# Shaping a nanobody against a BON domain protein

The surface this nanobody covers has two parts: the target's N-terminal stretch, with its two phenylalanines, and the neighboring helices and loops. The target is a BON domain-containing protein from the Rhizobium/Agrobacterium group. All structures and outcomes here come from a structural model, so they are plausible predictions that no experiment has checked.

Target sequence: MLGFPAFTGHDEPGRQGHSDAATRASVESALHAAADIEAGEITVSISGSYVILEGFVRRRADVERAIEIAEGVVGRGYVRGRLLRR

Starting nanobody: QVQLVESGGGLVQAGGSLRLSCAASGLTISGYILGWFRQAPGKEREFVAAILTNDITLYADSVKGRFTISRDNSKNTQYLQMNSLKPEDTAVYYCAARGARPGPGGRFSIYWGQGTQVTVSS

A model of the two together, with the target as the first chain:
Amino acid sequence: MLGFPAFTGHDEPGRQGHSDAATRASVESALHAAADIEAGEITVSISGSYVILEGFVRRRADVERAIEIAEGVVGRGYVRGRLLRR
Amino acid sequence: QVQLVESGGGLVQAGGSLRLSCAASGLTISGYILGWFRQAPGKEREFVAAILTNDITLYADSVKGRFTISRDNSKNTQYLQMNSLKPEDTAVYYCAARGARPGPGGRFSIYWGQGTQVTVSS
Repeated sequence: MLGFPAFTGHDEPGRQGHSDAATRASVESALHAAADIEAGEITVSISGSYVILEGFVRRRADVERAIEIAEGVVGRGYVRGRLLRR
Repeated sequence: QVQLVESGGGLVQAGGSLRLSCAASGLTISGYILGWFRQAPGKEREFVAAILTNDITLYADSVKGRFTISRDNSKNTQYLQMNSLKPEDTAVYYCAARGARPGPGGRFSIYWGQGTQVTVSS
């Protein structure tokens, strides 16, 4: 967690997906830093303006929590959850 | 013009406490992700704590249970309460703010303070 990408001073201009890569990394870092969920089976992707959370969690409450954490990073209404319990 | 100004650093004995403040001007912190980083001599800057736009808090493993990040939107200020300090916590501490949404051109607005020294003696 040395460089929590949400706060890096380096957005490198010019390549498609630099903002997308930074956004995905920020959400991934936030999910892994949260002590109250296990994020190992969550895949983060970007679709247009939205962050998409896919994959699996153990508890229904973790579905809601993962979305909440991601919304804290990218803004309310910019996250879609496609998480399943198993 | 955005400025972040840290205060509250200093010399403290191991086991002691300090509270760092980071006052913002030129932006309204309620729309920002806020955080603290630190850099010891000869080391890379490392993440310490963050508070998200919805007040969810995140911590590096090395400080969890000892440090608490908070903010007071009415004072446009974020805080880092540091308890049970160890010599290993000695570093320059930087506050930071990042907008939640990218601006024009797909880049996030990221602002940093100038840093405040924290020295923990054994």

Numbering runs sequentially along each chain, without an antibody scheme. Every replacement is in the binder, and each variant is compared with the template, the best design so far.

## CDR1 and the target's Phe7

Binder Ile33 touches target Phe7 and Val73, while Gly106 in CDR3 hydrogen-bonds through its backbone to target Ser19. With Ile33 to Val and Gly106 to Ala, is the binder predicted to become less sticky? No, it is about equally sticky, and the template stays. Both positions keep their contacts, suggesting that these small changes are tolerated together.

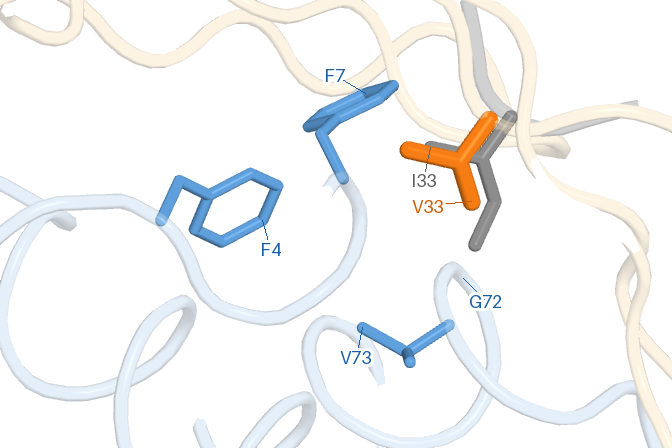
Ile33 to Val near target Phe7 and Val73, with the old side chain gray, the new one orange and target residues blue. The close-ups each come from a single predicted structure, whose polar contacts are dashed; the discussion ignores those that don't recur across predictions.

Binder Gly35 only grazes target Phe7. Gly35 to Met: keep or toss, going by predicted binding? Toss; it worsens sharply. The model finds no reliable arrangement for the complex, perhaps because a long side chain takes space that Phe7 needs.

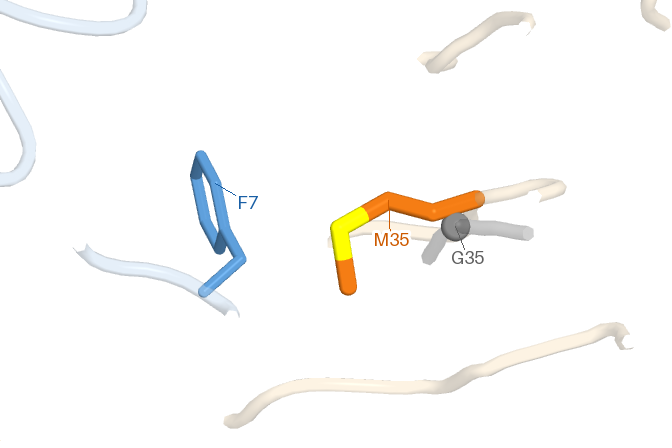
Gly35 to Met beside target Phe7.

Back at binder Ile33, against target Phe7 and Val73, does predicted binding go down after Ile33 to Leu? No, it goes up, and this variant becomes the template. Leucine touches the same two residues, so the contacts do not explain the gain. Its branch point, farther from the backbone, may fit this greasy patch more comfortably.

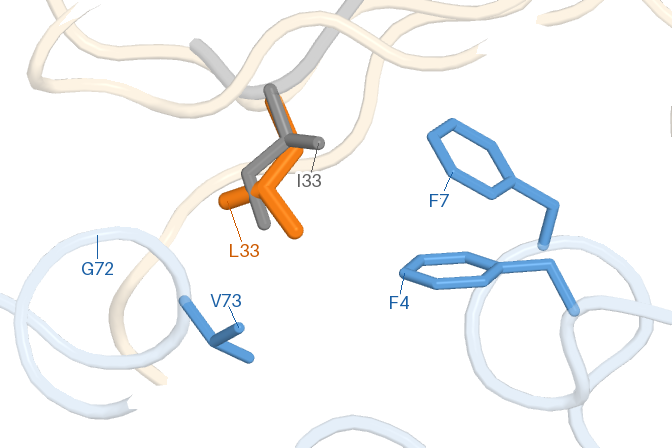
Ile33 to Leu among target Phe4, Phe7, Gly72 and Val73.

## CDR3 along the target's Val74

Binder Pro102 just brushes target Ser19. Does Pro102 to Phe weaken or strengthen predicted binding? It weakens it. The ring reaches target Thr23 and Val74, but binder Arg98 and Arg101 lose hydrogen bonds to target Ser26 and Val74, respectively. In this loop, the new packing seems to come at its neighbors' expense.

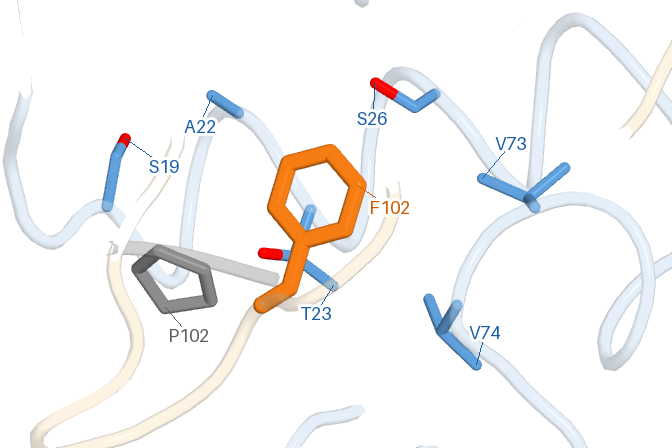
Pro102 to Phe near target Ser19, Thr23 and Val74, with the old binder laid onto the new pose.

Binder Arg101 hydrogen-bonds to the backbone of target Val74 and leans against Tyr78. Does Arg101 to Lys make the modelled binder less sticky? Yes, much less. Lysine holds no lasting contact despite keeping the positive charge. Arginine's flat, hydrogen-bonding guanidinium group probably matters more than charge alone.

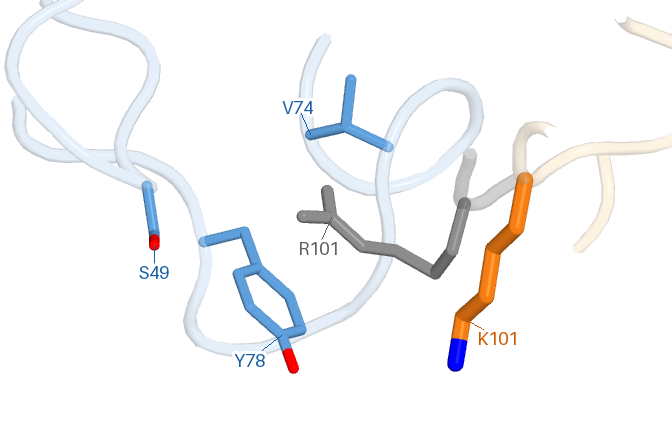
Arg101 to Lys near target Val74 and Tyr78.

Binder Leu33 meets target Phe7 and Val73, Arg101 holds target Val74 and Tyr78, and Arg107 touches target Glu12 and Pro13. Leu33 to Ile, Arg101 to Tyr and Arg107 to Ser: keep or toss? Toss; predicted binding worsens. The binder shifts, Ile33 trades target Phe7 for Phe4, and Ser107 loses touch. Tyr101 meets target His18, Thr23 and Val74 without arginine's hydrogen bond. Any of the three could contribute.

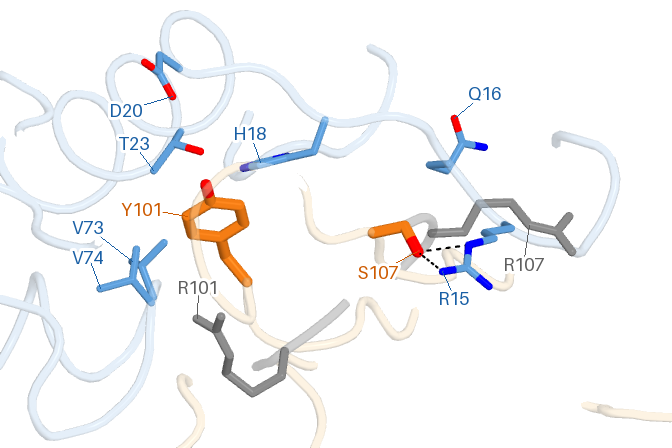
Arg101 to Tyr and Arg107 to Ser near target Gln16, His18, Thr23 and Val74.

## CDR2 and CDR3 on either side of the site

Binder Leu58 in CDR2 rests against target Phe4, Ala30, Ala33 and Ala34, and Arg107 against target Glu12 and Pro13. After Leu58 to Tyr and Arg107 to Glu, does predicted binding go down? No, it rises, and both replacements enter the template. Tyr58 keeps those contacts and adds a hydrogen bond to target Ala30's backbone, while Glu107 touches target Gln16. A ring with a polar tip plausibly suits this alanine-rich surface, though the credit cannot be divided.

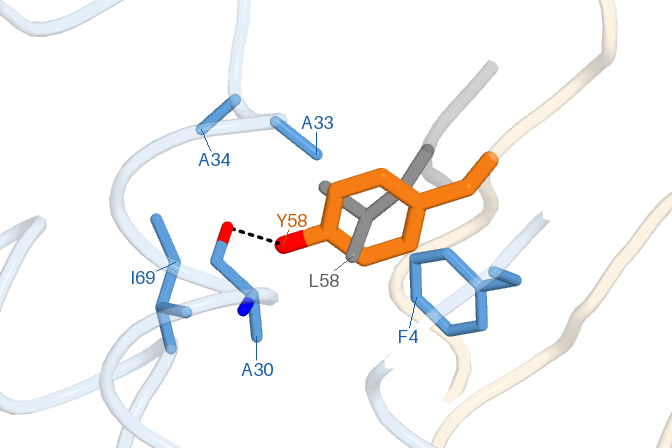
Leu58 to Tyr among target Phe4, Ala30, Ala33 and Ala34.

In CDR3, Gly99 has no regular partner, Ala100 touches target Val74, and Pro102 touches target Ser19. Do Gly99 to Arg, Ala100 to Pro and Pro102 to Phe weaken or strengthen predicted binding? They strengthen it, and all three join the template. Arg99 stays free, Pro100 keeps Val74, and Phe102 lies against target Gly9, Ser19 and Ala22. Phenylalanine alone hurt earlier, in a different position on the target; a stiffer loop may now direct it better.

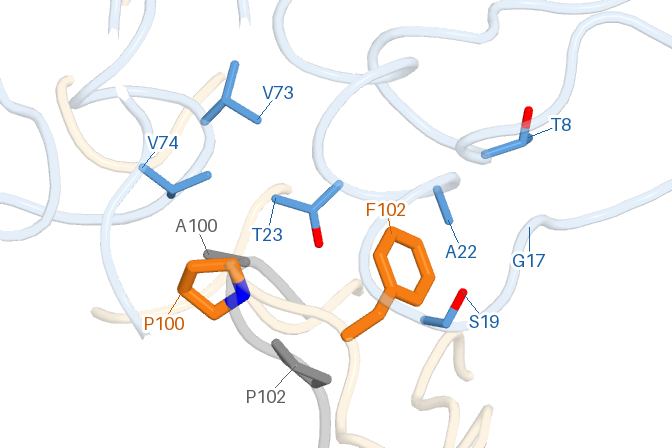
Ala100 to Pro and Pro102 to Phe near target Ser19, Ala22 and Val74.

## Around the target's Phe4 and Phe7

Binder Leu33 contacts target Phe7 and Val73, Tyr58 covers target Phe4, Ala30 and Ala33, and Gly103 skims target Ser19. With Leu33 to Phe, Tyr58 to Trp and Gly103 to His, is the binder predicted to be less sticky? Yes, far less. No dependable complex emerges. All three replacements add bulk, so crowding is plausible, but its location is unclear.

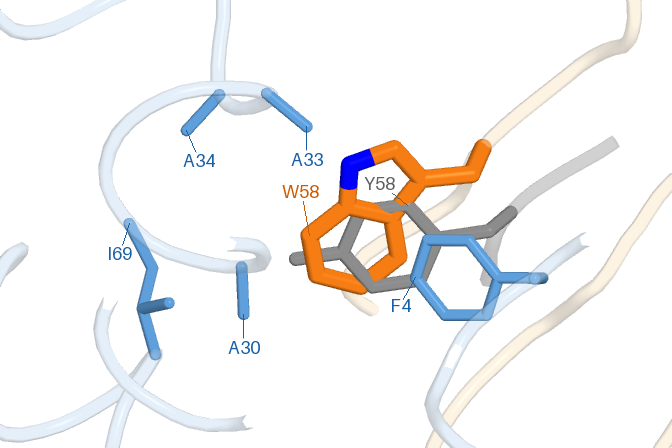
Tyr58 to Trp near target Phe4, Ala30 and Ala33.

Binder Leu33 and Ala96 both touch target Phe7, with Leu33 also reaching Val73. Leu33 to Met and Ala96 to Phe: keep or toss? Toss; predicted binding is much worse, and the model cannot place the binder with confidence. A ring at 96 may fill the space Phe7 occupies, although methionine could share the blame.

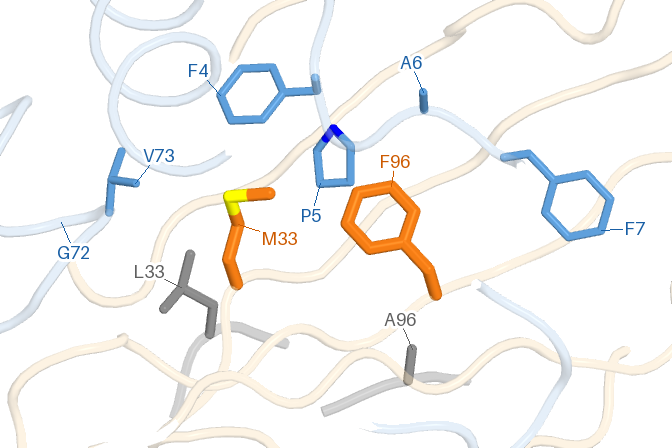
Leu33 to Met and Ala96 to Phe around target Phe7 and Val73.

Binder Tyr58 covers target Phe4, Ala30 and Ala33, Tyr59 has no stable contact, and Phe102 meets target Gly9, Ser19 and Ala22. Does predicted binding drop after Tyr58 to Gln, Tyr59 to Phe and Phe102 to Leu? Yes, steeply. Gln58 still hydrogen-bonds to Ala30 but loses Phe4 and Ala33, Phe59 stays unengaged, and Leu102 retains only Ser19. The hydrogen bond apparently cannot make up for the lost aromatic packing.

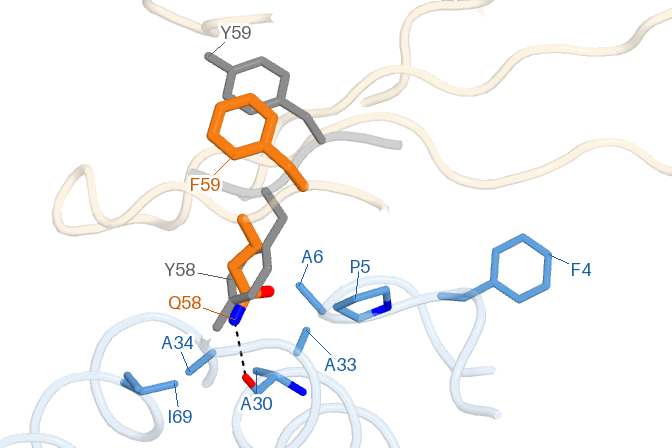
Tyr58 to Gln and Tyr59 to Phe near target Phe4, Pro5 and Ala30.

Binder Arg98 lies against target Phe7 and hydrogen-bonds to target Ser26 and the backbone of Ala6 and Phe7, while Phe108 touches target Gln16. Do Arg98 to Pro and Phe108 to Tyr weaken or strengthen predicted binding? They weaken it greatly, leaving no trustworthy pose. Proline cannot donate hydrogen bonds and restricts the backbone, making it the likelier culprit, though it is not tested alone.

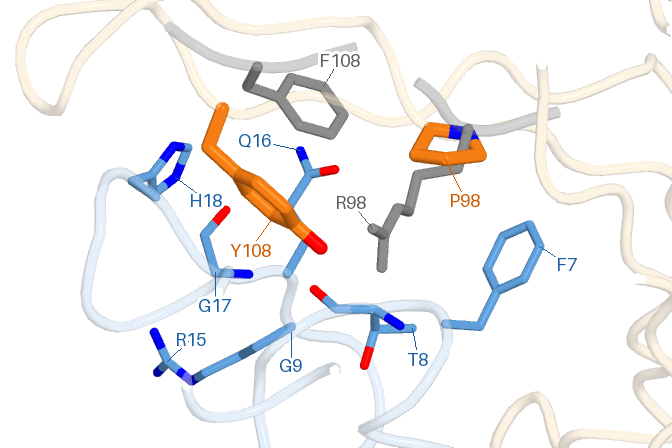
Arg98 to Pro and Phe108 to Tyr near target Phe7 and Gln16, with the variant laid onto the earlier design's pose.

## The target's helix end and the flanking contacts

Binder Thr53 hydrogen-bonds to the backbone of target Glu71 and Gly72, and Pro100 touches target Val74. With Thr53 to Gly and Pro100 to Ala, does the modelled binder become less sticky? Yes, by a wide margin. Gly53 keeps only its backbone bond to Gly72, Ala100 moves to target Val73, and binder Arg101 loses its bond to Val74. Removing a hydroxyl and loosening two loops probably both weaken the hold on this helix end.

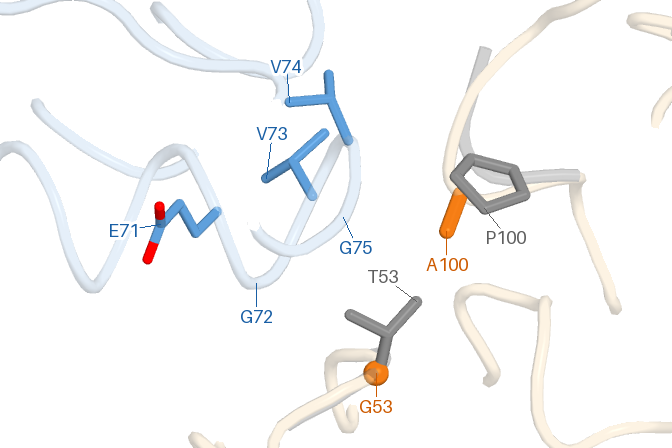
Thr53 to Gly and Pro100 to Ala along target Glu71 through Gly75.

Binder Leu33 touches target Phe7 and Val73, Arg101 hydrogen-bonds to target Val74 and Tyr78, and Phe102 meets target Gly9, Ser19 and Ala22. Leu33 to Ile, Arg101 to Tyr and Phe102 to Tyr: keep or toss? Toss; predicted binding falls heavily. Ile33 keeps its partners, and the tyrosines spread widely, both reaching target His18, Thr23 and Val74. But the binder shifts and its Thr53 loses bonds to Glu71 and Gly72, suggesting that the new contacts displace better ones.

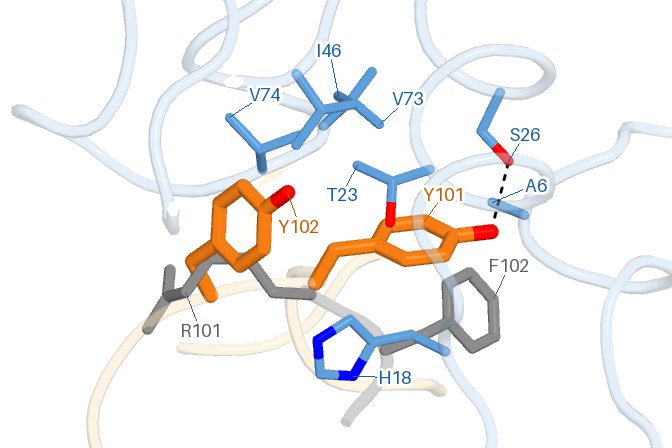
Arg101 to Tyr and Phe102 to Tyr near target His18, Thr23, Ser26 and Val74.

Binder Tyr58 covers target Phe4, Ala30 and Ala33, bonding to Ala30's backbone, while Gly106 grazes target His18 and Ser19. After Tyr58 to Leu and Gly106 to Ile, does predicted binding go down? Yes, a long way. Leu58 still packs but cannot make that bond, Ile106 finds no partner, and the binder moves. The missing hydroxyl or a bulky residue straining CDR3 could be responsible.

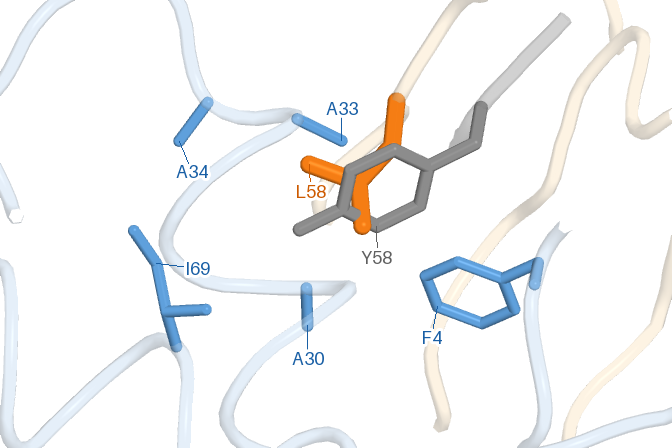
Tyr58 to Leu beside target Phe4, Ala30, Ala33 and Ala34.

Binder Gly31 makes no persistent contact, and Leu33 touches target Phe7 and Val73. Do Gly31 to Asn and Leu33 to Ile weaken or strengthen predicted binding? They weaken it markedly. Asn31 stays unengaged and Ile33 adds target Ala6, but the binder shifts and its Thr53 loses bonds to target Glu71 and Gly72. This fits the earlier preference for leucine, though losing glycine may also reshape CDR1.

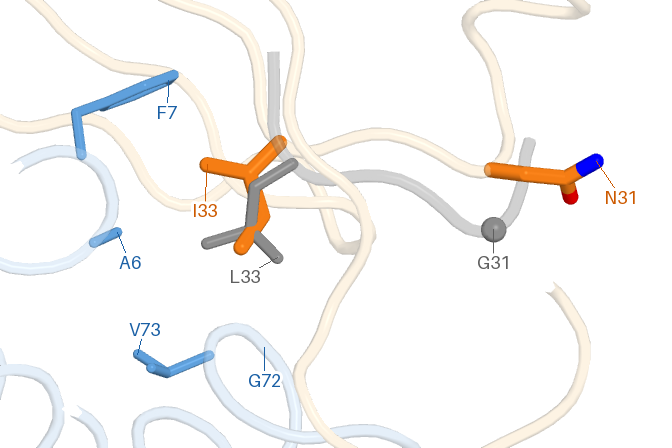
Gly31 to Asn and Leu33 to Ile near target Ala6, Phe7 and Val73.

Binder Arg101 both touches and hydrogen-bonds to target Val74 and Tyr78. Does Arg101 to Val leave the binder less sticky in the model? Yes, far less. Valine contacts target His18, Thr23 and Val74 but forms neither bond. As with lysine, the result suggests that this spot needs arginine's particular reach and bonding geometry.

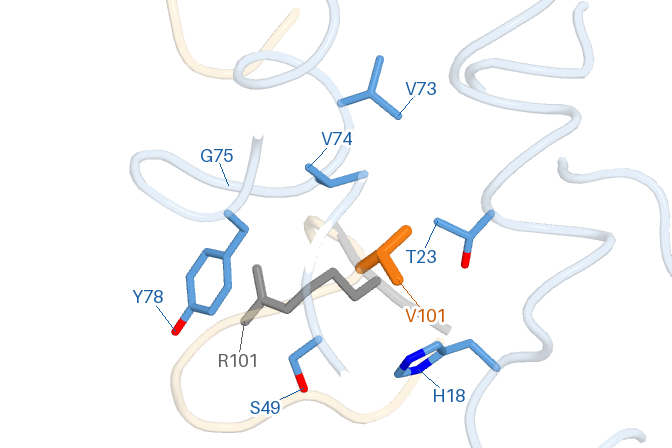
Arg101 to Val near target His18, Thr23, Val74 and Tyr78.

Binder Tyr58 and Arg101 hydrogen-bond to target Ala30 and Val74, respectively, while Gly106 skims target His18 and Ser19. Tyr58 to Trp, Arg101 to Glu and Gly106 to Gln: keep or toss? Toss; predicted binding is far worse, with no credible docking. Glutamate cannot donate a hydrogen bond to a backbone carbonyl, but the two bulkier replacements may contribute too.

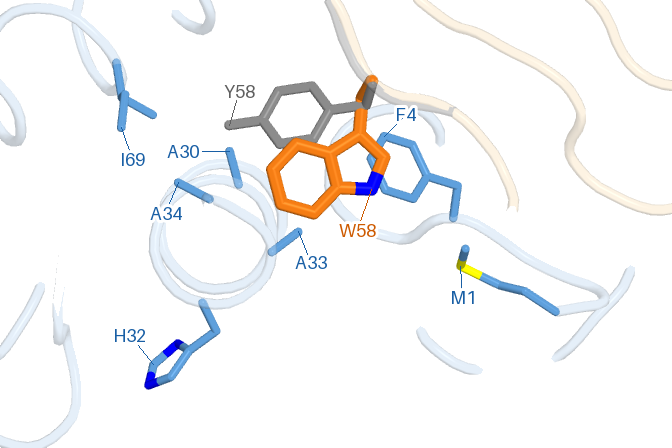
Tyr58 to Trp near target Phe4, Ala30 and Ala33, with the variant laid onto the earlier design's pose.

## What this target wants

The best design carries Leu33, Tyr58, Arg99, Pro100, Phe102 and Glu107. Its modelled interface is confident, and its predicted binding is far better than the starting nanobody's.

Final sequence: QVQLVESGGGLVQAGGSLRLSCAASGLTISGYLLGWFRQAPGKEREFVAAILTNDITYYADSVKGRFTISRDNSKNTQYLQMNSLKPEDTAVYYCAARRPRFGPGGEFSIYWGQGTQVTVSS

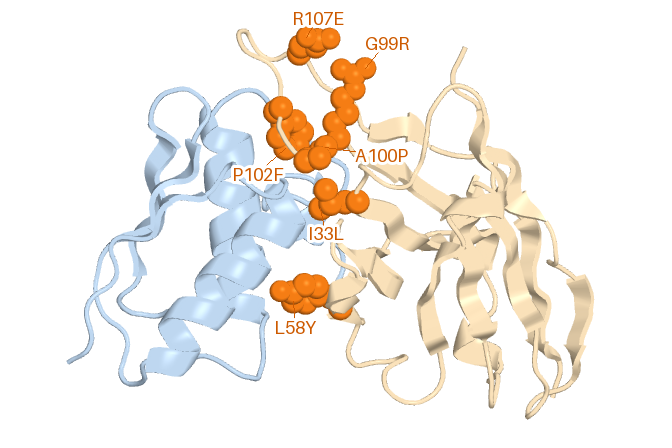
The final complex, with the target pale blue, the binder pale orange and side chains that differ from the start as orange spheres.

The predictions favor a snug hydrophobic seat for the target's two phenylalanines. Around target Phe7, that means binder Leu33 and Phe37, with small residues at 35 and probably 96. Target Phe4 rests against binder Phe47, Ala50 and Tyr58, whose hydroxyl can also reach the target's backbone.

They also favor hydrogen-bond donors facing exposed target backbone: binder Thr53 at target Glu71 and Gly72, Arg98 at target Ala6 and Phe7, and Arg101 at target Val74. The case for Arg101 is clearest, since lysine and valine each cost a great deal on their own. Binder Phe102 is favored only in the later design, alongside Arg99 and Pro100.

The modelled results argue against adding bulk around target Phe7, stripping away those donors, or accepting extra contacts that pull the binder off the target's helix end.